# Side-chain substitutions in a nanobody against a SnoaL-like protein

The target was a SnoaL-like domain-containing protein from Actinomycetes.

Target sequence: MTQSNDTLFREFVEAFNTKDADRLAPYLHPDVVFHAYGDERVRGLDAVLDVWRGVFGTFAEIRFATVHQAVDGDVVIAEQVHGLGLPGRPVASVMNMAIYEIRDGRIAAWRDYTNPQYASTLVSG

Starting nanobody sequence: QLQLVESGGGLVQAGGSMRLSCAASRNIVTYFMGWHRQAPGKQRELVAKIQYDKTEFADSVKGRFTISRDNTKNTVYLQMNSLKVEDTAVYYCAALDIILLRRYWGQGTQVTVSS

Here is the predicted structure of the unmutated complex.
Amino acid sequence: MTQSNDTLFREFVEAFNTKDADRLAPYLHPDVVFHAYGDERVRGLDAVLDVWRGVFGTFAEIRFATVHQAVDGDVVIAEQVHGLGLPGRPVASVMNMAIYEIRDGRIAAWRDYTNPQYASTLVSG
Amino acid sequence: QLQLVESGGGLVQAGGSMRLSCAASRNIVTYFMGWHRQAPGKQRELVAKIQYDKTEFADSVKGRFTISRDNTKNTVYLQMNSLKVEDTAVYYCAALDIILLRRYWGQGTQVTVSS
């Protein structure tokens, strides 16, 4: 484990809170694969950024915070709270676990785990 | 589970117009919505998609088709103008859950453009 993977991940998480997908780009590998809980993987930097532009455009407030972080070589495992607020609604706190694989100093794989039914209920009411 | 039901398809002469509707079984605010089509013997292709305030179209339909959503009715519309025989296909409503990245499809509605 190197301090650079810890720092890389902390900065990546803070970038979400800017709600600017271009701020995510330096942390992501060109061949990144994003896999949230669901059927589809999102492959490639442009596709992942397009998803997050849509997410940032949908929510009025984004507050992502790491609760616990562990680094095992090129793997970062994180427990997070994802604050998500639709326009005119309170920010919902959605618990999340995620695994990130680092390659060439950038996130190349990203797998989210959350309770999909609970998350949807909290966000949309 | 999200259910999507298309309506509005049918037979139309080339040069004509048609509006497709897609009714969703629940609130669609946290979904990227879109329309895809599949002509006989071809792969399903994206026609149009809409999220928050951004729309995107296939090159073959730019300037002729528009997409809109009404979140109060949980409905997405595809307005198709200046229709061509090449637009003949089954049109499918699609939704992508932006939290789960799970895609849902309607059963499709046939659009037939006659010369």

The site on the target combined a largely nonpolar patch (V51, G54, V55, T58, F59 and L86), the charged helix residues D50 and R53, a loop from A36 to E40, and a helical stretch from P116 to S124. Numbering is sequential along each chain and follows no antibody scheme.

All structures and binding effects here were predicted, and experiments might show something different. Each mutant added one substitution to the current lead, the best design up to that point, and was compared with it.

## 1. R103N

R103N, in the binder's CDR3, was expected to hurt binding. The arginine had rested against target E40 and formed a salt bridge with it. Asparagine is shorter and uncharged, so it probably gave up that attraction, although the mutant could not be placed reliably on the target.

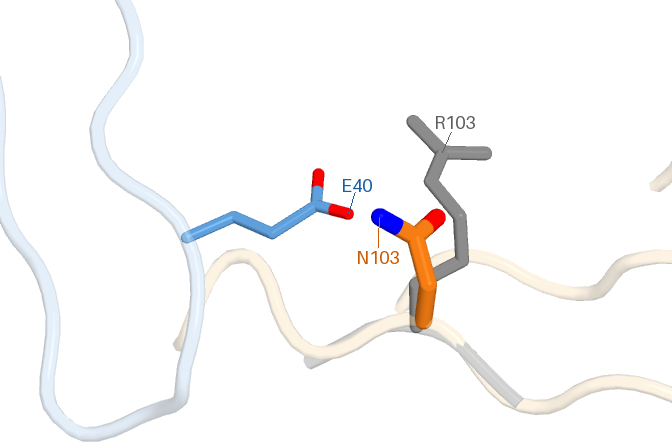
R103N is overlaid on the earlier pose, with the old side chain in gray, the new one in orange and target E40 in blue. Dashes in these pictures mark polar contacts in a single prediction; the discussion ignores those that don't recur across predictions.

## 2. R102G

With R102G in CDR3, the modelled interaction got weaker. The arginine had only grazed target G38 and D39, and the mutant's pose was uncertain. Glycine may have loosened the binder loop while removing a positive charge near an acidic surface.

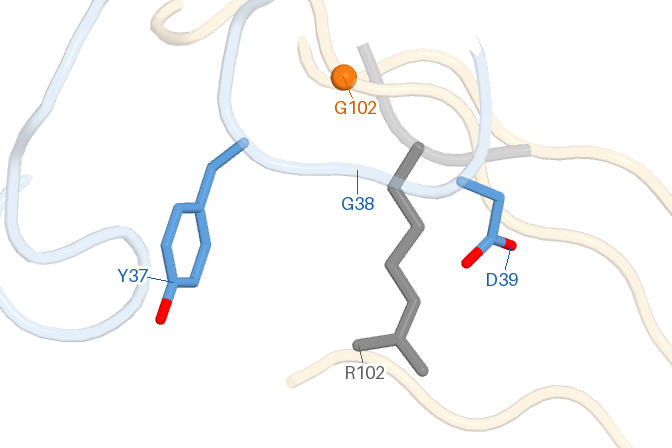
R102G is shown beside target Y37, G38 and D39.

## 3. L101K

The CDR3 substitution L101K weakened the modelled interaction. Leucine had nestled against target F34 and A36 while its backbone hydrogen-bonded to that of target E40. No dependable pose emerged for the mutant, but burying a charge among nonpolar side chains would likely be costly.

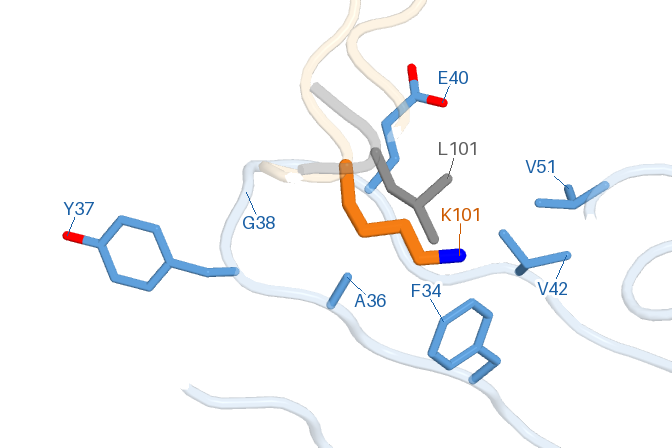
L101K is overlaid on the earlier pose near target F34, A36, E40 and V42.

## 4. I98Y

I98Y, also in CDR3, was expected to hurt. Isoleucine had fitted against target V55, T58 and F59. Tyrosine's large ring may not have suited that space, though its own contacts could not be established.

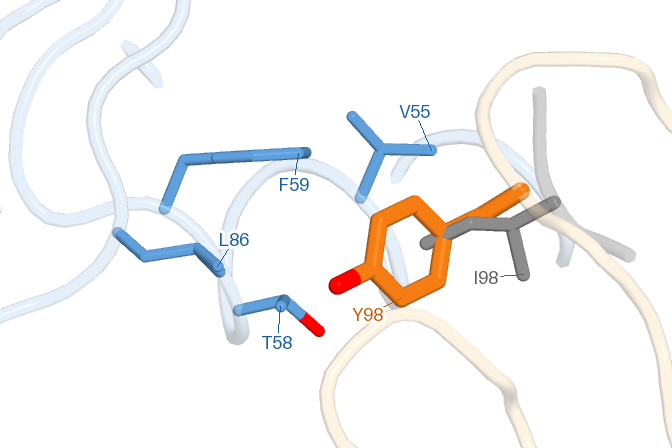
I98Y appears with target V55, T58, F59 and L86.

## 5. L100M

After L100M in CDR3, the modelled interaction was weaker. Leucine had leaned on target P116, whereas the mutant's placement was unclear. Methionine is also hydrophobic, so its greater flexibility or unbranched shape may have been the drawback.

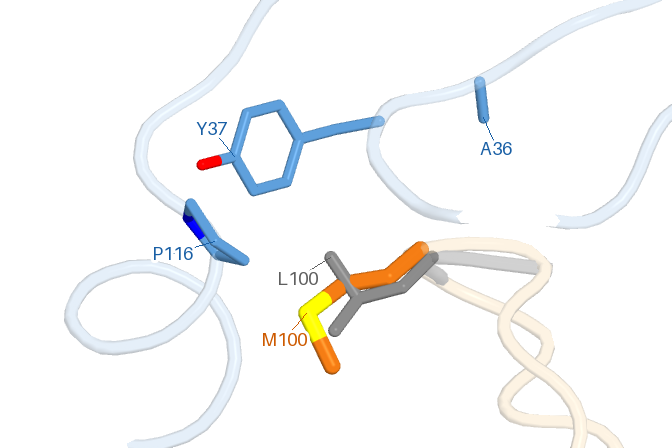
L100M is drawn with target A36, Y37 and P116.

## 6. I98V

Shortening the CDR3 isoleucine through I98V was expected to hurt, and the starting design remained the current lead. With one carbon fewer, valine probably filled less of the space against target V55, T58 and F59. There was no trustworthy pose to confirm this.

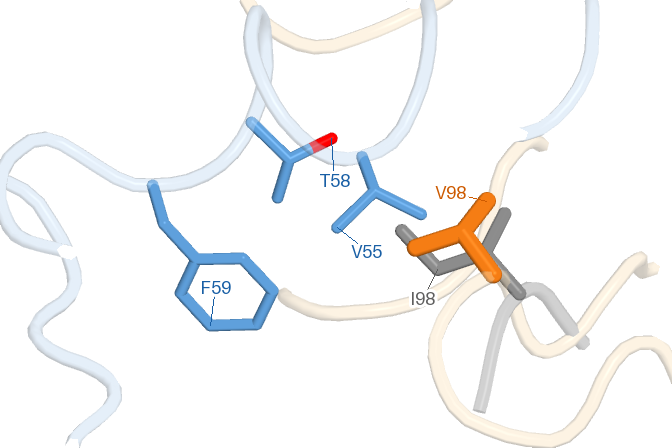
I98V is shown against target V55, T58 and F59.

## 7. Q51N

Q51N, in CDR2, strengthened the modelled interaction, and this mutant became the current lead. Both the old and new amides only brushed target D50, but neighboring binder Y52 gained a hydrogen bond to the backbone of target G57. The benefit may therefore have been indirect, with the shorter side chain letting CDR2 settle differently.

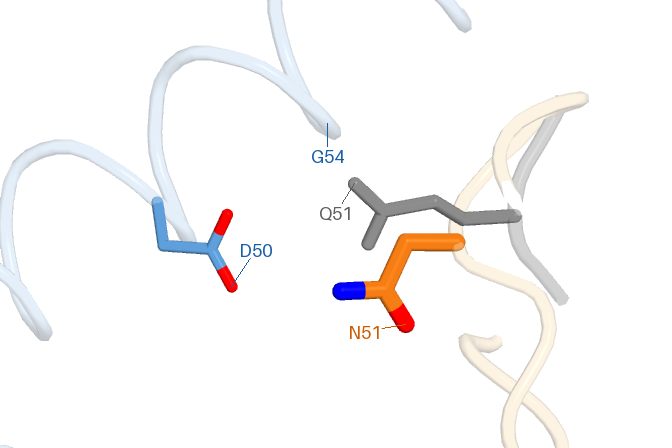
Q51N appears beside target D50 and G54.

## 8. K54R

K54R, in CDR2, was expected to help and was carried forward. The lysine, paired with target D50 in the starting design, had no stable contact in the Q51N lead. Arginine formed a salt bridge with D50 and lay against target R53 despite their like charges.

Binder N51 also gained a hydrogen bond to D50, and binder L100 a backbone hydrogen bond with target Y37, while binder L96 lost contact with target E40. Arginine's broad, flat guanidinium group can engage a carboxylate while stacking on another arginine, which plausibly suited this spot.

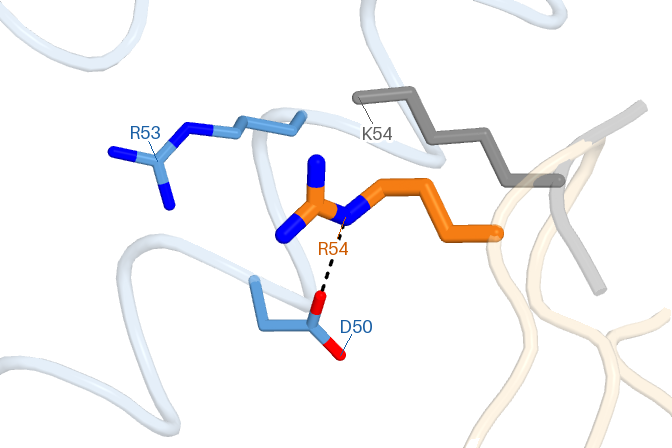
K54R is shown with target D50 and R53.

## 9. I99F

I99F in CDR3 left the modelled interaction about the same and was not kept. In the current lead, isoleucine touched target F59; phenylalanine instead reached target L84, P116, A119, S120 and V123. Other gains included a salt bridge between binder R102 and target D39. However, binder T30 lost target F59 and L86, and binder Y52 lost target G54, so the changes may have cancelled out.

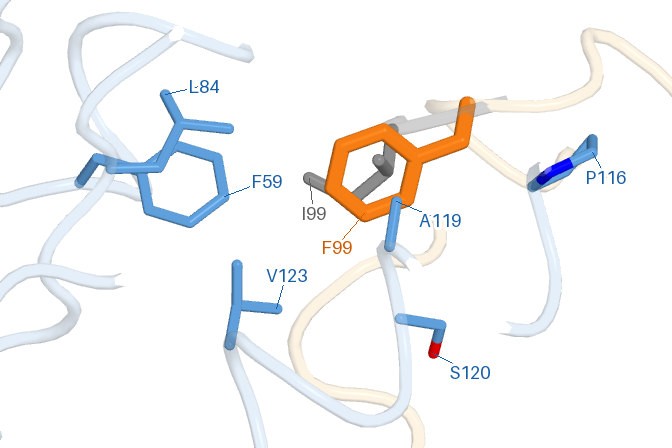
I99F is drawn among target F59, L84, P116, A119, S120 and V123.

## 10. I98F

With I98F in CDR3, the modelled interaction got much weaker. Phenylalanine met the same target residues as isoleucine: V55, T58 and F59. Binder L96 and L101 gained contacts, but binder T30 came away from target F59 and L86, and binder R103 no longer rested on target E40. The bulkier ring may have wedged its neighbors out of position.

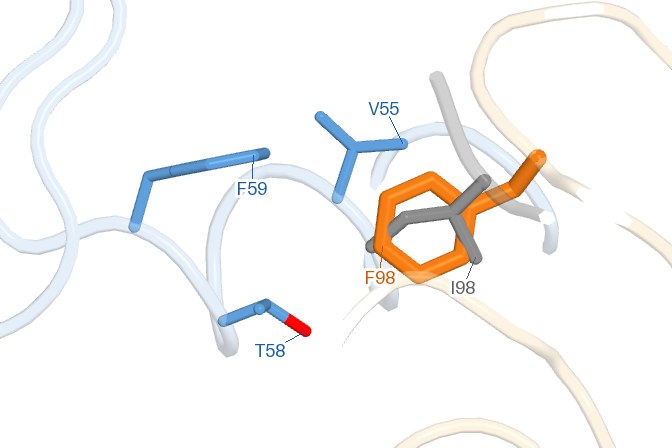
I98F appears with target V55, T58 and F59.

## 11. L100D

The CDR3 substitution L100D made the modelled interaction stronger and joined the current lead. Leucine had touched target Y37, T114 and P116, with a backbone hydrogen bond to Y37. Aspartate kept the P116 contact, and the backbone bond moved to target G38. Binder L101 regained its backbone hydrogen bond with target E40, and binder L96 its contact there.

Aspartate formed no salt bridge to the target, so the gain may have come from better alignment of the two backbones.

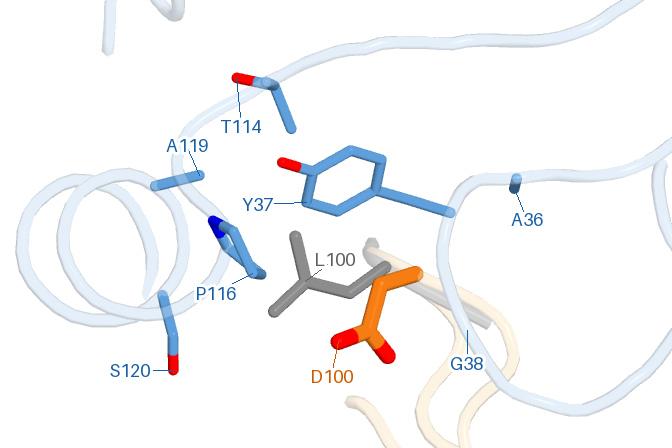
L100D is shown near target Y37, G38, T114 and P116.

## 12. I98F

Made in the lead that now carried D100, I98F was expected to hurt badly. The ring again took over isoleucine's contacts with target V55, T58 and F59. Binder I99 gained target S120, and binder L101 gained target H35 and V42, but binder T30 again lost target L86. That recurring loss suggested that extra bulk here disturbed CDR1.

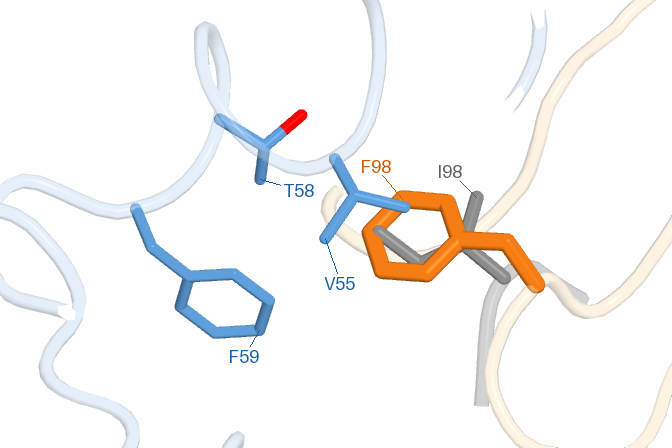
I98F is drawn against target V55, T58 and F59.

## 13. F32V

F32V, in CDR1, greatly weakened the modelled interaction. Phenylalanine had covered target V51, G54 and V55, whereas valine made no lasting contact. Binder V29 and T30 also lost target L86. A glycine leaves a helix surface open for a flat ring to lie on, and valine was probably too short to reach it.

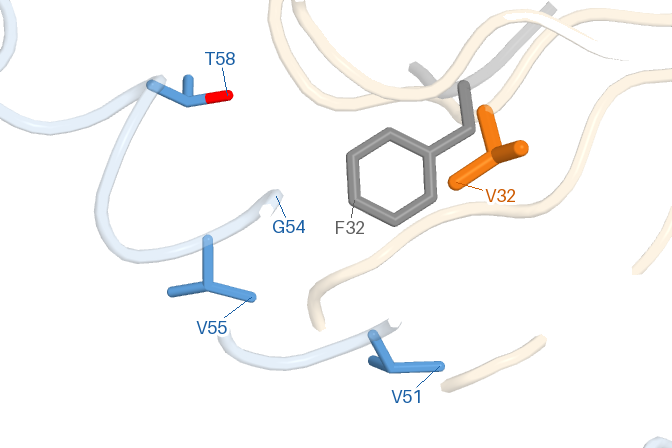
F32V appears beside target V51, G54, V55 and T58.

## 14. V29I

The CDR1 substitution V29I was expected to make little difference, so the current lead stood. Both side chains rested on target L86, and the extra carbon apparently added nothing useful.

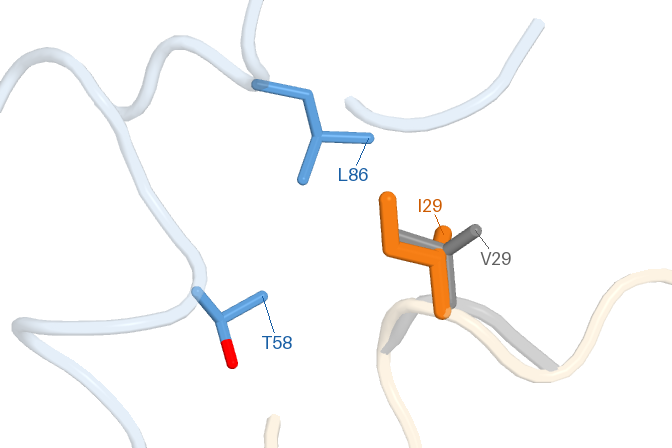
V29I is shown with target T58 and L86.

## 15. F57Y

After F57Y in CDR2, the modelled interaction was essentially unchanged, and phenylalanine was retained. Neither ring made a consistent target contact, which likely left the added hydroxyl nothing to contribute.

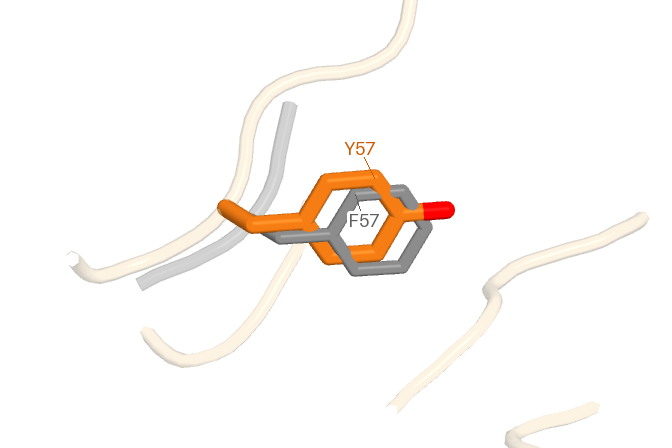
F57Y is shown with no target residue near enough to draw.

## 16. D97S

D97S, in CDR3, was expected to hurt. Neither residue held a contact with the target, so the contacts did not explain the result. Aspartate might have helped maintain the loop's shape.

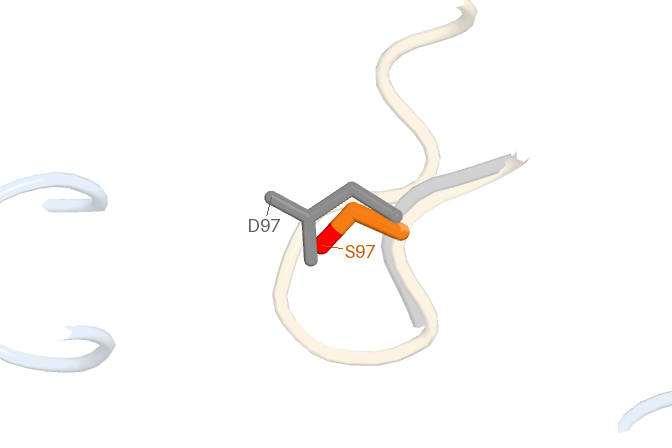
D97S appears with no target residue close enough to include.

## 17. R54N

With R54N in CDR2, the modelled interaction became far weaker, so arginine stayed. Asparagine hydrogen-bonded to target D50 but gave up the salt bridge and the contact with target R53. A short, neutral amide apparently could not replace arginine's charge and reach.

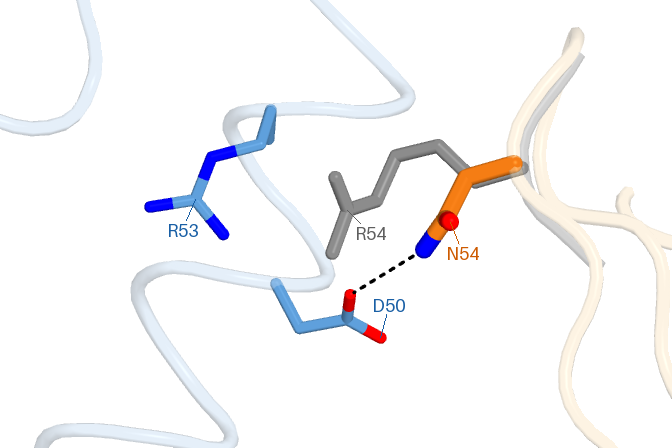
R54N is drawn beside target D50 and R53.

## The final design and what the target favored

The best design carried Q51N, K54R and L100D, and its modelled interaction was far stronger than that of the starting nanobody.

Final sequence: QLQLVESGGGLVQAGGSMRLSCAASRNIVTYFMGWHRQAPGKQRELVAKINYDRTEFADSVKGRFTISRDNTKNTVYLQMNSLKVEDTAVYYCAALDIIDLRRYWGQGTQVTVSS

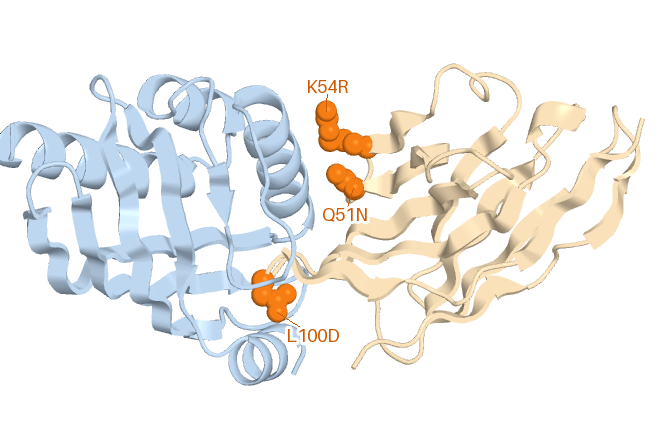
The final complex shows the target in pale blue, the binder in pale orange and the side chains that differ from the start as orange spheres.

The predictions favored closely fitted hydrophobic side chains on the binder: aromatic F32 over target G54, I98 against target V55, T58 and F59, and L101 against target F34 and A36. They also favored arginines facing the acids, with binder R54 on target D50 and binder R103 on target E40. Short polar residues suited binder positions 51 and 100, possibly by helping nearby hydrogen bonds to the target's backbone form.

In the binder, the predictions argued against shrinking F32, making I98 smaller or aromatic, putting lysine at 101, or replacing D97, R54, R102 or R103 with smaller neutral residues. Overall, they favored a snug nonpolar fit, aligned backbones and arginine partners for the target's acids over added bulk.